A nanobody against lysine-specific demethylase 6A

An arginine projecting from a helix, its long positive side chain set beside a patch of valines, is the landmark of this site on lysine-specific demethylase 6A from Polyphaga. The binder is a nanobody of 113 residues. All structures and outcomes here come from computation, not from measurement.

The target, possibly a single domain of the protein: MSKTTSRAEDTDDISMTAQELHVLSELDSRQYGFLLLNLPENSKKKALVQKAVKYLQMMVVQARRQQKVQNENEPNNCQMKNISIDPKTWVKLGHFHLLLEDYRKALSAYQMFYKTQAENHWQDTTFLYGLGLVYFHFNAFQW

The starting nanobody: EVQLVESGGGVVQPGGSLRLSCVASRIGYTIDIMAWYRQTPGNQRDWLATIISPSNLDYADSVKGRFTVSRDNAKNTVYLQMNSLRPEDTALYYCRDLLYDYWGQGTLVTVSS

Predicted starting complex, target first:
């Protein structure tokens, strides 16, 4: 088990059903302004988006920590399969933060996406739209 | 771009205590998932502690029970309380934003008689 991180821990808090994953797969920057997660009738969907943010963040944290431990110890190849972070993780975090109206965190995630996808980010239209919405927000309401 | 600034380092005798601070200085940046590392000359940076949330903390075995990580969101600051310090804790201490991979410049802690 992990370095005896606690138990199995609260991964139940992070697991998602196939239906939940399907709902999340349809959410991107284009729902901004139409899907108002802060309204009471959307409270379950808001909680699902918040859960997805936590899940994606934990995947990033685990990947970064596994790389460091491996570099220092090198105990014969402990966990190679988890060393890279899927670039789409960043754009999904950007979209979810945008829909939650957390513009500072959306910007950070979108910026990480373009750093990791320097050649291909211009092809992702929902990324470009979401990033544009965030920059427009900061121009209109100051940083 | 984002600047993390560690402070609170210094010289202390074995058995002593220090509290390190890490402040994010960029307007518009909010700390989130933060970690502390340390580095001795000629070695890579060693992970010490991570704070994901006030109730989700993790520590390296070498410091568990002696070091405590915490945060003050109103001050955009993360802390490392170091107790029962030993000469082998002498190092340059760094904070890191684990999500976006920002690092501070480090603060030196020296534990010696």
């Amino acid at each position: 088990m992990s370095k005896t991180t606690s138990r199995a821990e609260d991964t139940d808090d992070i697991s998602m059903t196939a239906q939940e994953l399907h709902v999340l797969s349809e959410l991107d920057s284009r729902q901004y302004g139409f899907l108002l997660l802060n309204l009471p009738e959307n409270s379950k969907k808001k909680a699902l988006v918040q859960k997805a943010v936590k899940y994606l963040q934990m995947m990033v944290v685990q990947a970064r920590r596994q790389q460091k431990v491996q570099n220092e110890n090198e105990p014969n190849n402990c966990q190679m399969k988890n060393i890279s972070i899927d670039p789409k993780t960043w754009v999904k975090l950007g979209h979810f933060h945008l829909l939650l109206e957390d513009y500072r965190k959306a910007l950070s995630a979108y910026q990480m996406f373009y750093k990791t996808q320097a050649e291909n980010h211009w092809q992702d239209t929902t990324f470009l739209y979401g990033l544009g919405l965030v920059y427009f927000h900061f121009n209109a309401f100051q940083w | 771009e984002v600047q993390l600034v560690e402070s609170g380092g210094g010289v202390v005798q074995p058995g002593g205590s220090l509290r390190l601070s890490c402040v994010a200085s960029r307007i518009g940046y909010t700390i989130d998932i933060m970690a502390w590392y340390r580095q001795t000359p000629g070695n890579q940076r060693d992970w010490l502690a991570t704070i994901i949330s006030p109730s989700n903390l993790d520590y390296a075995d070498s410091v568990k029970g002696r070091f405590t990580v915490s945060r003050d969101n109103a001050k955009n600051t993360v802390y490392l309380q170091m107790n029962s310090l030993r000469p082998e804790d002498t190092a340059l201490y760094y904070c890191r934003d684990l999500l976006y991979d920002y690092w501070g410049q480090g603060t030196l802690v020296t534990v010696s008689s």

Numbering runs sequentially along each chain, without an antibody scheme. The landmark is target Arg64. In the starting design it hydrogen-bonds to the backbone of binder Leu98 and Leu99, in the CDR3 loop, and forms a salt bridge with binder Asp101. Binder Tyr100 rests against target Trp90, while Asp32 in CDR1 and Asp58 in CDR2 pair with target Lys105 and Arg65, respectively. Each variant is made from and compared with the working design, meaning the best so far.

Q: What does R96D/L98Q do in CDR3?

A: Computed binding stays about level, and the starting design is kept. Binder Arg96 sits near the like charge of target Arg64, whereas Asp96 has no lasting partner. Gln98 keeps the backbone hydrogen bond but loses the leucine's packing on target Val61 and Arg64. The pose shifts, bringing binder Tyr29 against target Arg104. Gains and losses may cancel.

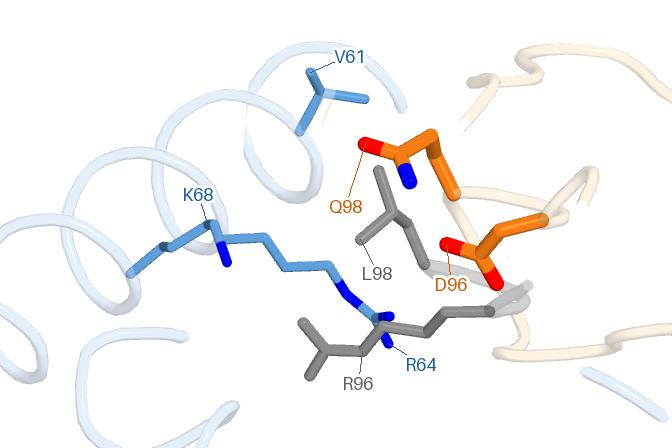
R96D/L98Q, with old side chains in gray, new ones in orange, and target Val61, Arg64 and Lys68 in blue. These views use one predicted model apiece and draw its polar contacts as dashes; only those that persist from model to model count as bonds in the text.

Q: How does S55G/D58E fare in CDR2?

A: It is expected to enhance affinity and becomes the working design. Neither serine nor glycine at 55 holds a target contact, and Glu58 keeps the salt bridge to target Arg65 as the nanobody repositions. A longer acid or a more flexible loop might help, but the contacts do not explain the gain.

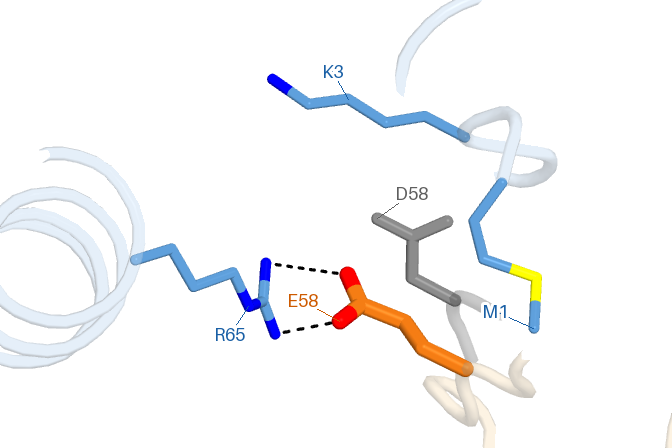
D58E with target Met1, Lys3 and Arg65.

Q: What about E58Q alone?

A: This variant is expected to be a weaker binder, so Glu58 stays. Glutamine has similar reach but no charge. The salt bridge to target Arg65 becomes a hydrogen bond and the pose moves, suggesting that the charge itself matters.

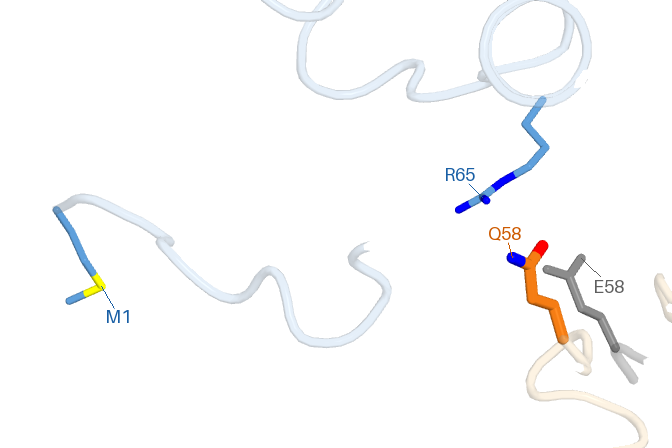
E58Q with target Met1 and Arg65.

Q: In CDR1, what follows from G28P/T30S?

A: Computed binding goes up, and both mutations are carried forward. Gly28 only grazes target Arg104 and Leu107, while Pro28 lies against target Leu107, Phe138 and Trp143. Ser30 keeps the threonine's contact with target Lys105 but not Arg104, which gains a backbone hydrogen bond with binder Tyr29. Proline may supply nonpolar surface and stiffen the loop, though neither mutation can be credited separately.

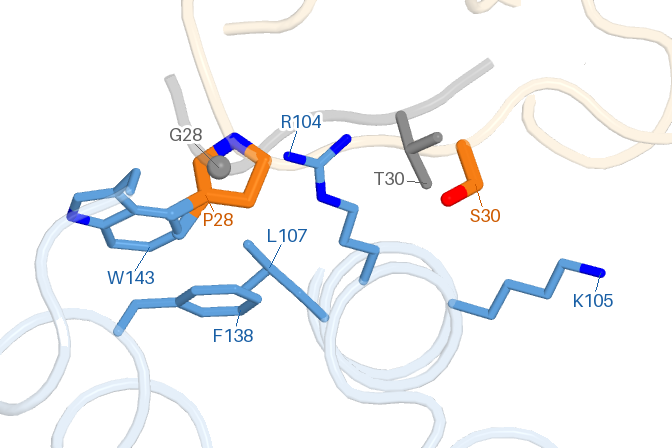
G28P/T30S among target Arg104, Lys105, Leu107, Phe138 and Trp143.

Q: What if G55S/E58D now restores the original CDR2?

A: The reversal is predicted to be harmless but no improvement, so the working design retains Gly55 and Glu58. Position 55 still lacks a steady partner, and either acid pairs with target Arg65. The earlier advantage may depend on the surrounding sequence.

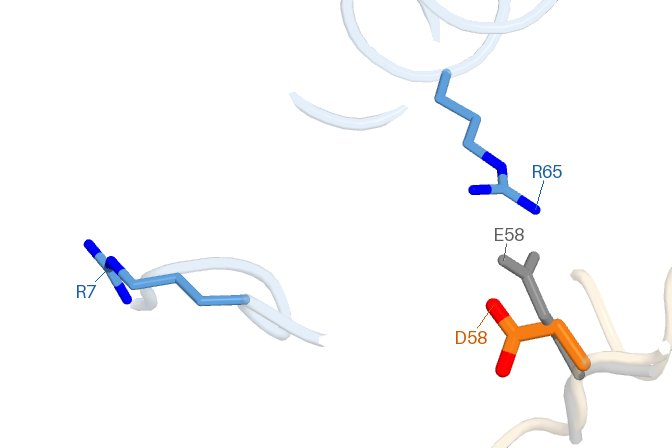
E58D with target Arg7 and Arg65.

Q: Where does Y29Q/I33S in CDR1 lead?

A: It is expected to reduce affinity and is set aside. Gln29 loses the backbone hydrogen bond with target Arg104 and merely brushes Ser108. Ile33 covers target Gln57 and Val61, but the smaller, polar Ser33 reaches only Val61. In the altered pose, binder Pro28 leaves target Phe138 and binder Ser30 leaves Lys105. New CDR3 contacts with target Trp90 and Arg64 apparently fail to compensate.

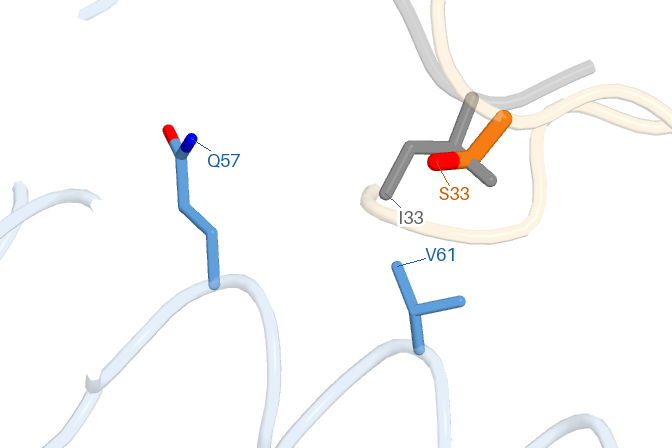
I33S with target Gln57 and Val61.

Q: How does CDR3 respond to L99D?

A: Computed binding goes down sharply, and the mutation is dropped. Leu99 nestles against target Gln57 and Val60, with its backbone bonded to Arg64. With Asp99, the nanobody cannot be placed reliably. A likely reason is the cost of burying a charge against a valine.

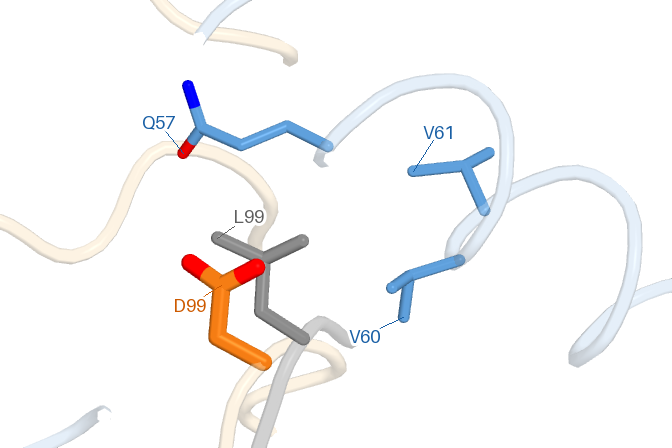
L99D laid onto the earlier design's pose, with target Gln57, Val60 and Val61.

Q: What happens with S30W/Y100L, spanning CDR1 and CDR3?

A: The pair is predicted to be very harmful and is not kept. In the working design, Ser30 touches target Lys105, and Tyr100 spreads across target Trp90, Ser108, Ala109 and Met112. The variant yields no trustworthy complex. Crowding by tryptophan, loss of the tyrosine ring, or both could be responsible.

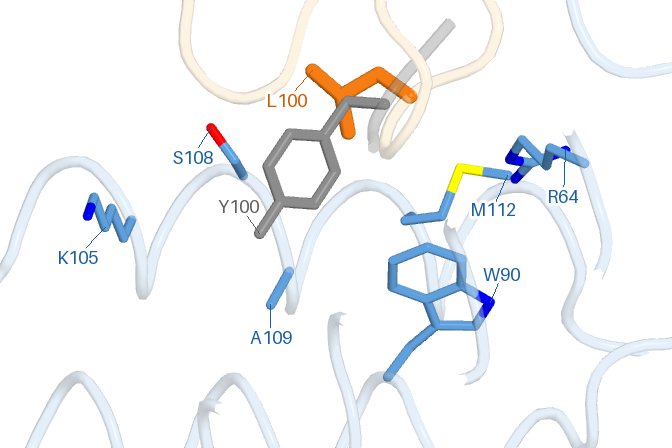
Y100L with target Trp90, Ser108, Ala109 and Met112.

Q: What comes of two tryptophans, P28W/L98W?

A: This is expected to be a weaker binder, and the working design stands. Trp28 trades the proline's nonpolar partners for target Arg104. Trp98 keeps the contact with target Val61 and the backbone bond, and adds packing on Arg64 and Arg65. Meanwhile binder Tyr29 loses its bond with target Arg104, and binder Asp32 its packing on Lys105. The disturbance in CDR1 may outweigh the extra contact in CDR3.

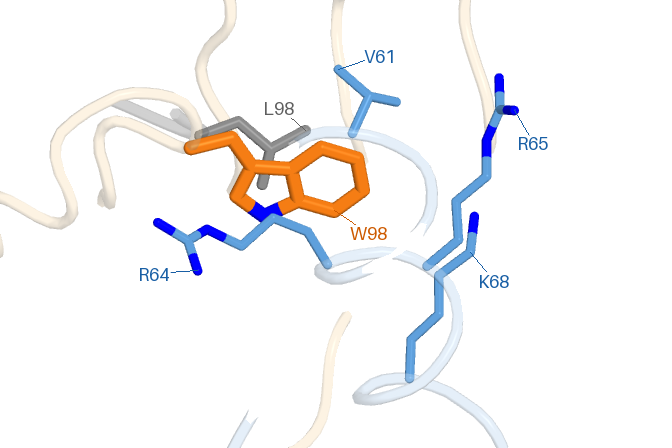
L98W with target Val61, Arg64, Arg65 and Lys68.

Q: What does L99I do in CDR3?

A: It is predicted to be helpful and joins the working design. Like leucine, Ile99 lies against target Gln57 and Val60 and bonds through its backbone to Arg64. The pose adjusts, however: binder Ile27 meets target Arg104, and binder Tyr29 exchanges its backbone bond for packing on Arg104 and Lys105. Binder Pro28 leaves target Leu107 and Phe138. Branching closer to the backbone may seat CDR3 differently, with effects that reach CDR1.

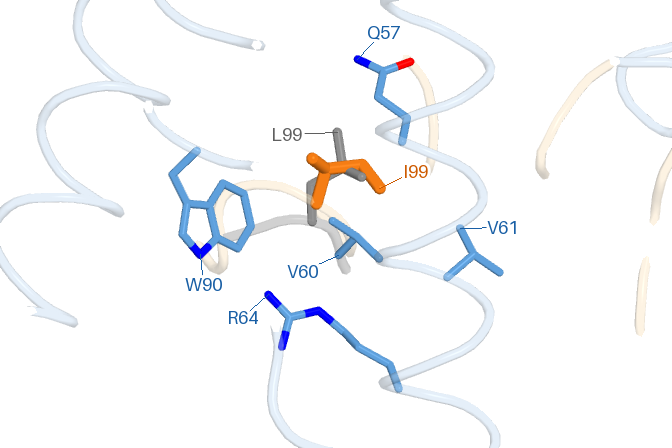
L99I with target Gln57, Val60, Val61, Arg64 and Trp90.

Q: And L98D, next door?

A: Computed binding goes down, so Leu98 remains. Aspartate preserves the backbone bond to target Arg64 but gives up packing on Val61 and Arg64. Glutamine loses the same packing without a net penalty, though in the company of R96D. Either that partner compensates, or a charge is less welcome here than a neutral amide. A new contact between binder Ile52 and target Val61 does not rescue the variant.

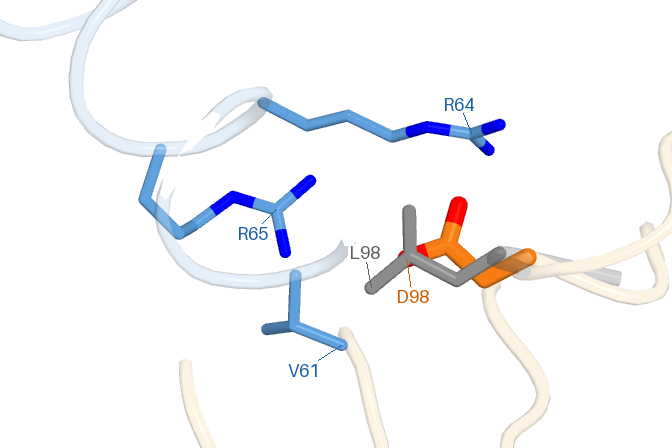
L98D with target Val61, Arg64 and Arg65.

Q: How does D32N/S53A, across CDR1 and CDR2, turn out?

A: It is expected to reduce affinity greatly and is discarded. Asp32 by now only skims target Gln57 and Lys105, and Ser53 has no stable contact, yet the variant finds no convincing placement. These contacts do not account for so large a loss.

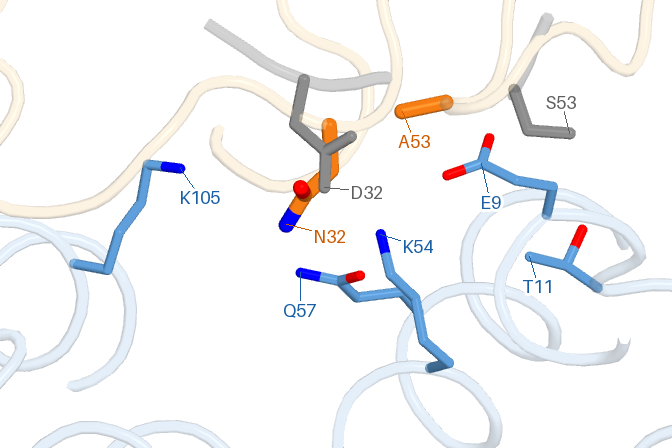
D32N/S53A laid onto the earlier design's pose, with target Lys54, Gln57 and Lys105.

Q: What if two acids become amides, in D32N/E58Q?

A: The variant is expected to be a far weaker binder, and both acids stay. It removes the charge paired with target Arg65 and the one near target Lys105, and no dependable pose emerges. Both variants containing D32N fare very badly, hinting that attraction to this basic surface matters, but that mutation is not tested alone.

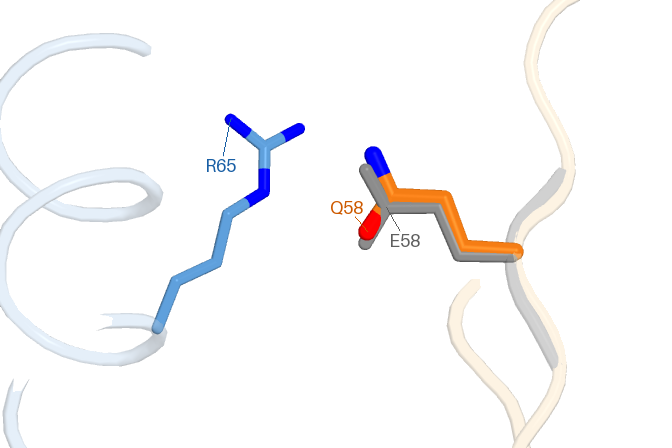
E58Q laid onto the earlier design's pose, with target Arg65.

Q: Back in CDR3, what about I99F?

A: Computed binding goes down steeply, and Ile99 is retained. Isoleucine fits against target Gln57 and Val60, whereas phenylalanine leaves the binding arrangement uncertain. Since leucine also fits and aspartate does not, the space seems to suit a nonpolar side chain of moderate size.

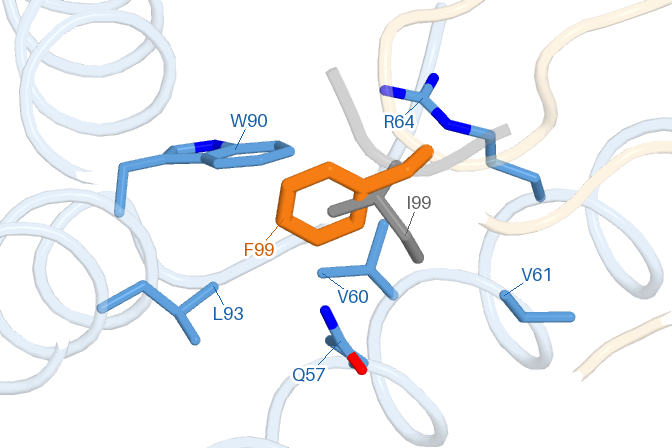
I99F with target Gln57, Val60, Trp90 and Leu93.

Q: What is the effect of P54D/E58Y in CDR2?

A: It is predicted to be strongly harmful, leaving the working design unchanged. Position 54 has no steady partner before or after. Tyr58 loses the salt bridge to target Arg65 and only grazes Lys3 and Thr5. Binder Ile52 comes off target Met58, and binder Tyr100 off Lys105, although binder Asp32 gains bonds to target Gln57 and Lys105. The lost charge pair plausibly contributes, but removing proline may also reshape the loop.

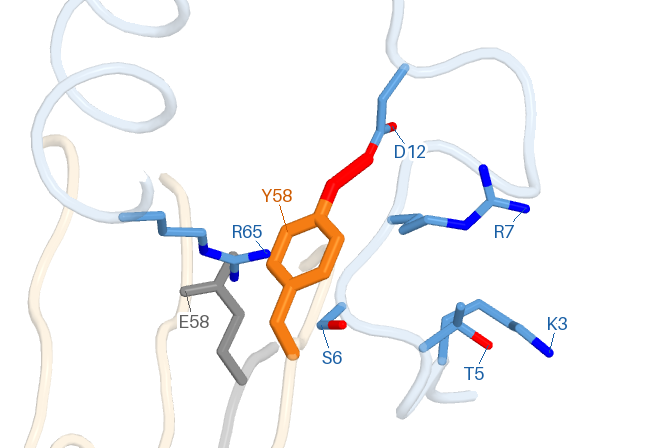
E58Y with target Lys3, Thr5 and Arg65.

The best design overall carries G28P/T30S/S55G/D58E/L99I and is expected to be a much stronger binder than the start.

Its sequence: EVQLVESGGGVVQPGGSLRLSCVASRIPYSIDIMAWYRQTPGNQRDWLATIISPGNLEYADSVKGRFTVSRDNAKNTVYLQMNSLRPEDTALYYCRDLIYDYWGQGTLVTVSS

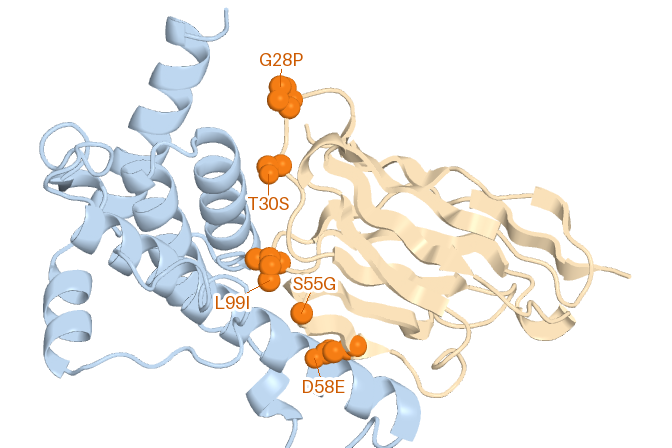
The final complex, with the target pale blue, the binder pale orange and side chains that differ from the start as orange spheres.

What does this target want from a binder? The predictions favor a CDR3 whose backbone bonds to target Arg64 while aliphatic side chains cover target Val60 and Val61: leucine at 98 and, most clearly, isoleucine at 99. Binder Tyr100 lies against target Trp90 and hydrogen-bonds to His97, and binder Ile33 covers target Gln57 and Val61. Both seem worth keeping, though each is changed only alongside another mutation.

Around that core, the predictions favor an acid at binder position 58 facing target Arg65, with charge counting more clearly than length. Less directly, they support Asp32 and the pairing of Pro28 with Ser30. They argue against aspartate at 98 or 99, phenylalanine at 99 and a neutral residue at 58. Even on a surface this rich in arginine and lysine, modelled binding rewards acids only in particular places, and prefers well-fitted nonpolar side chains over the valines.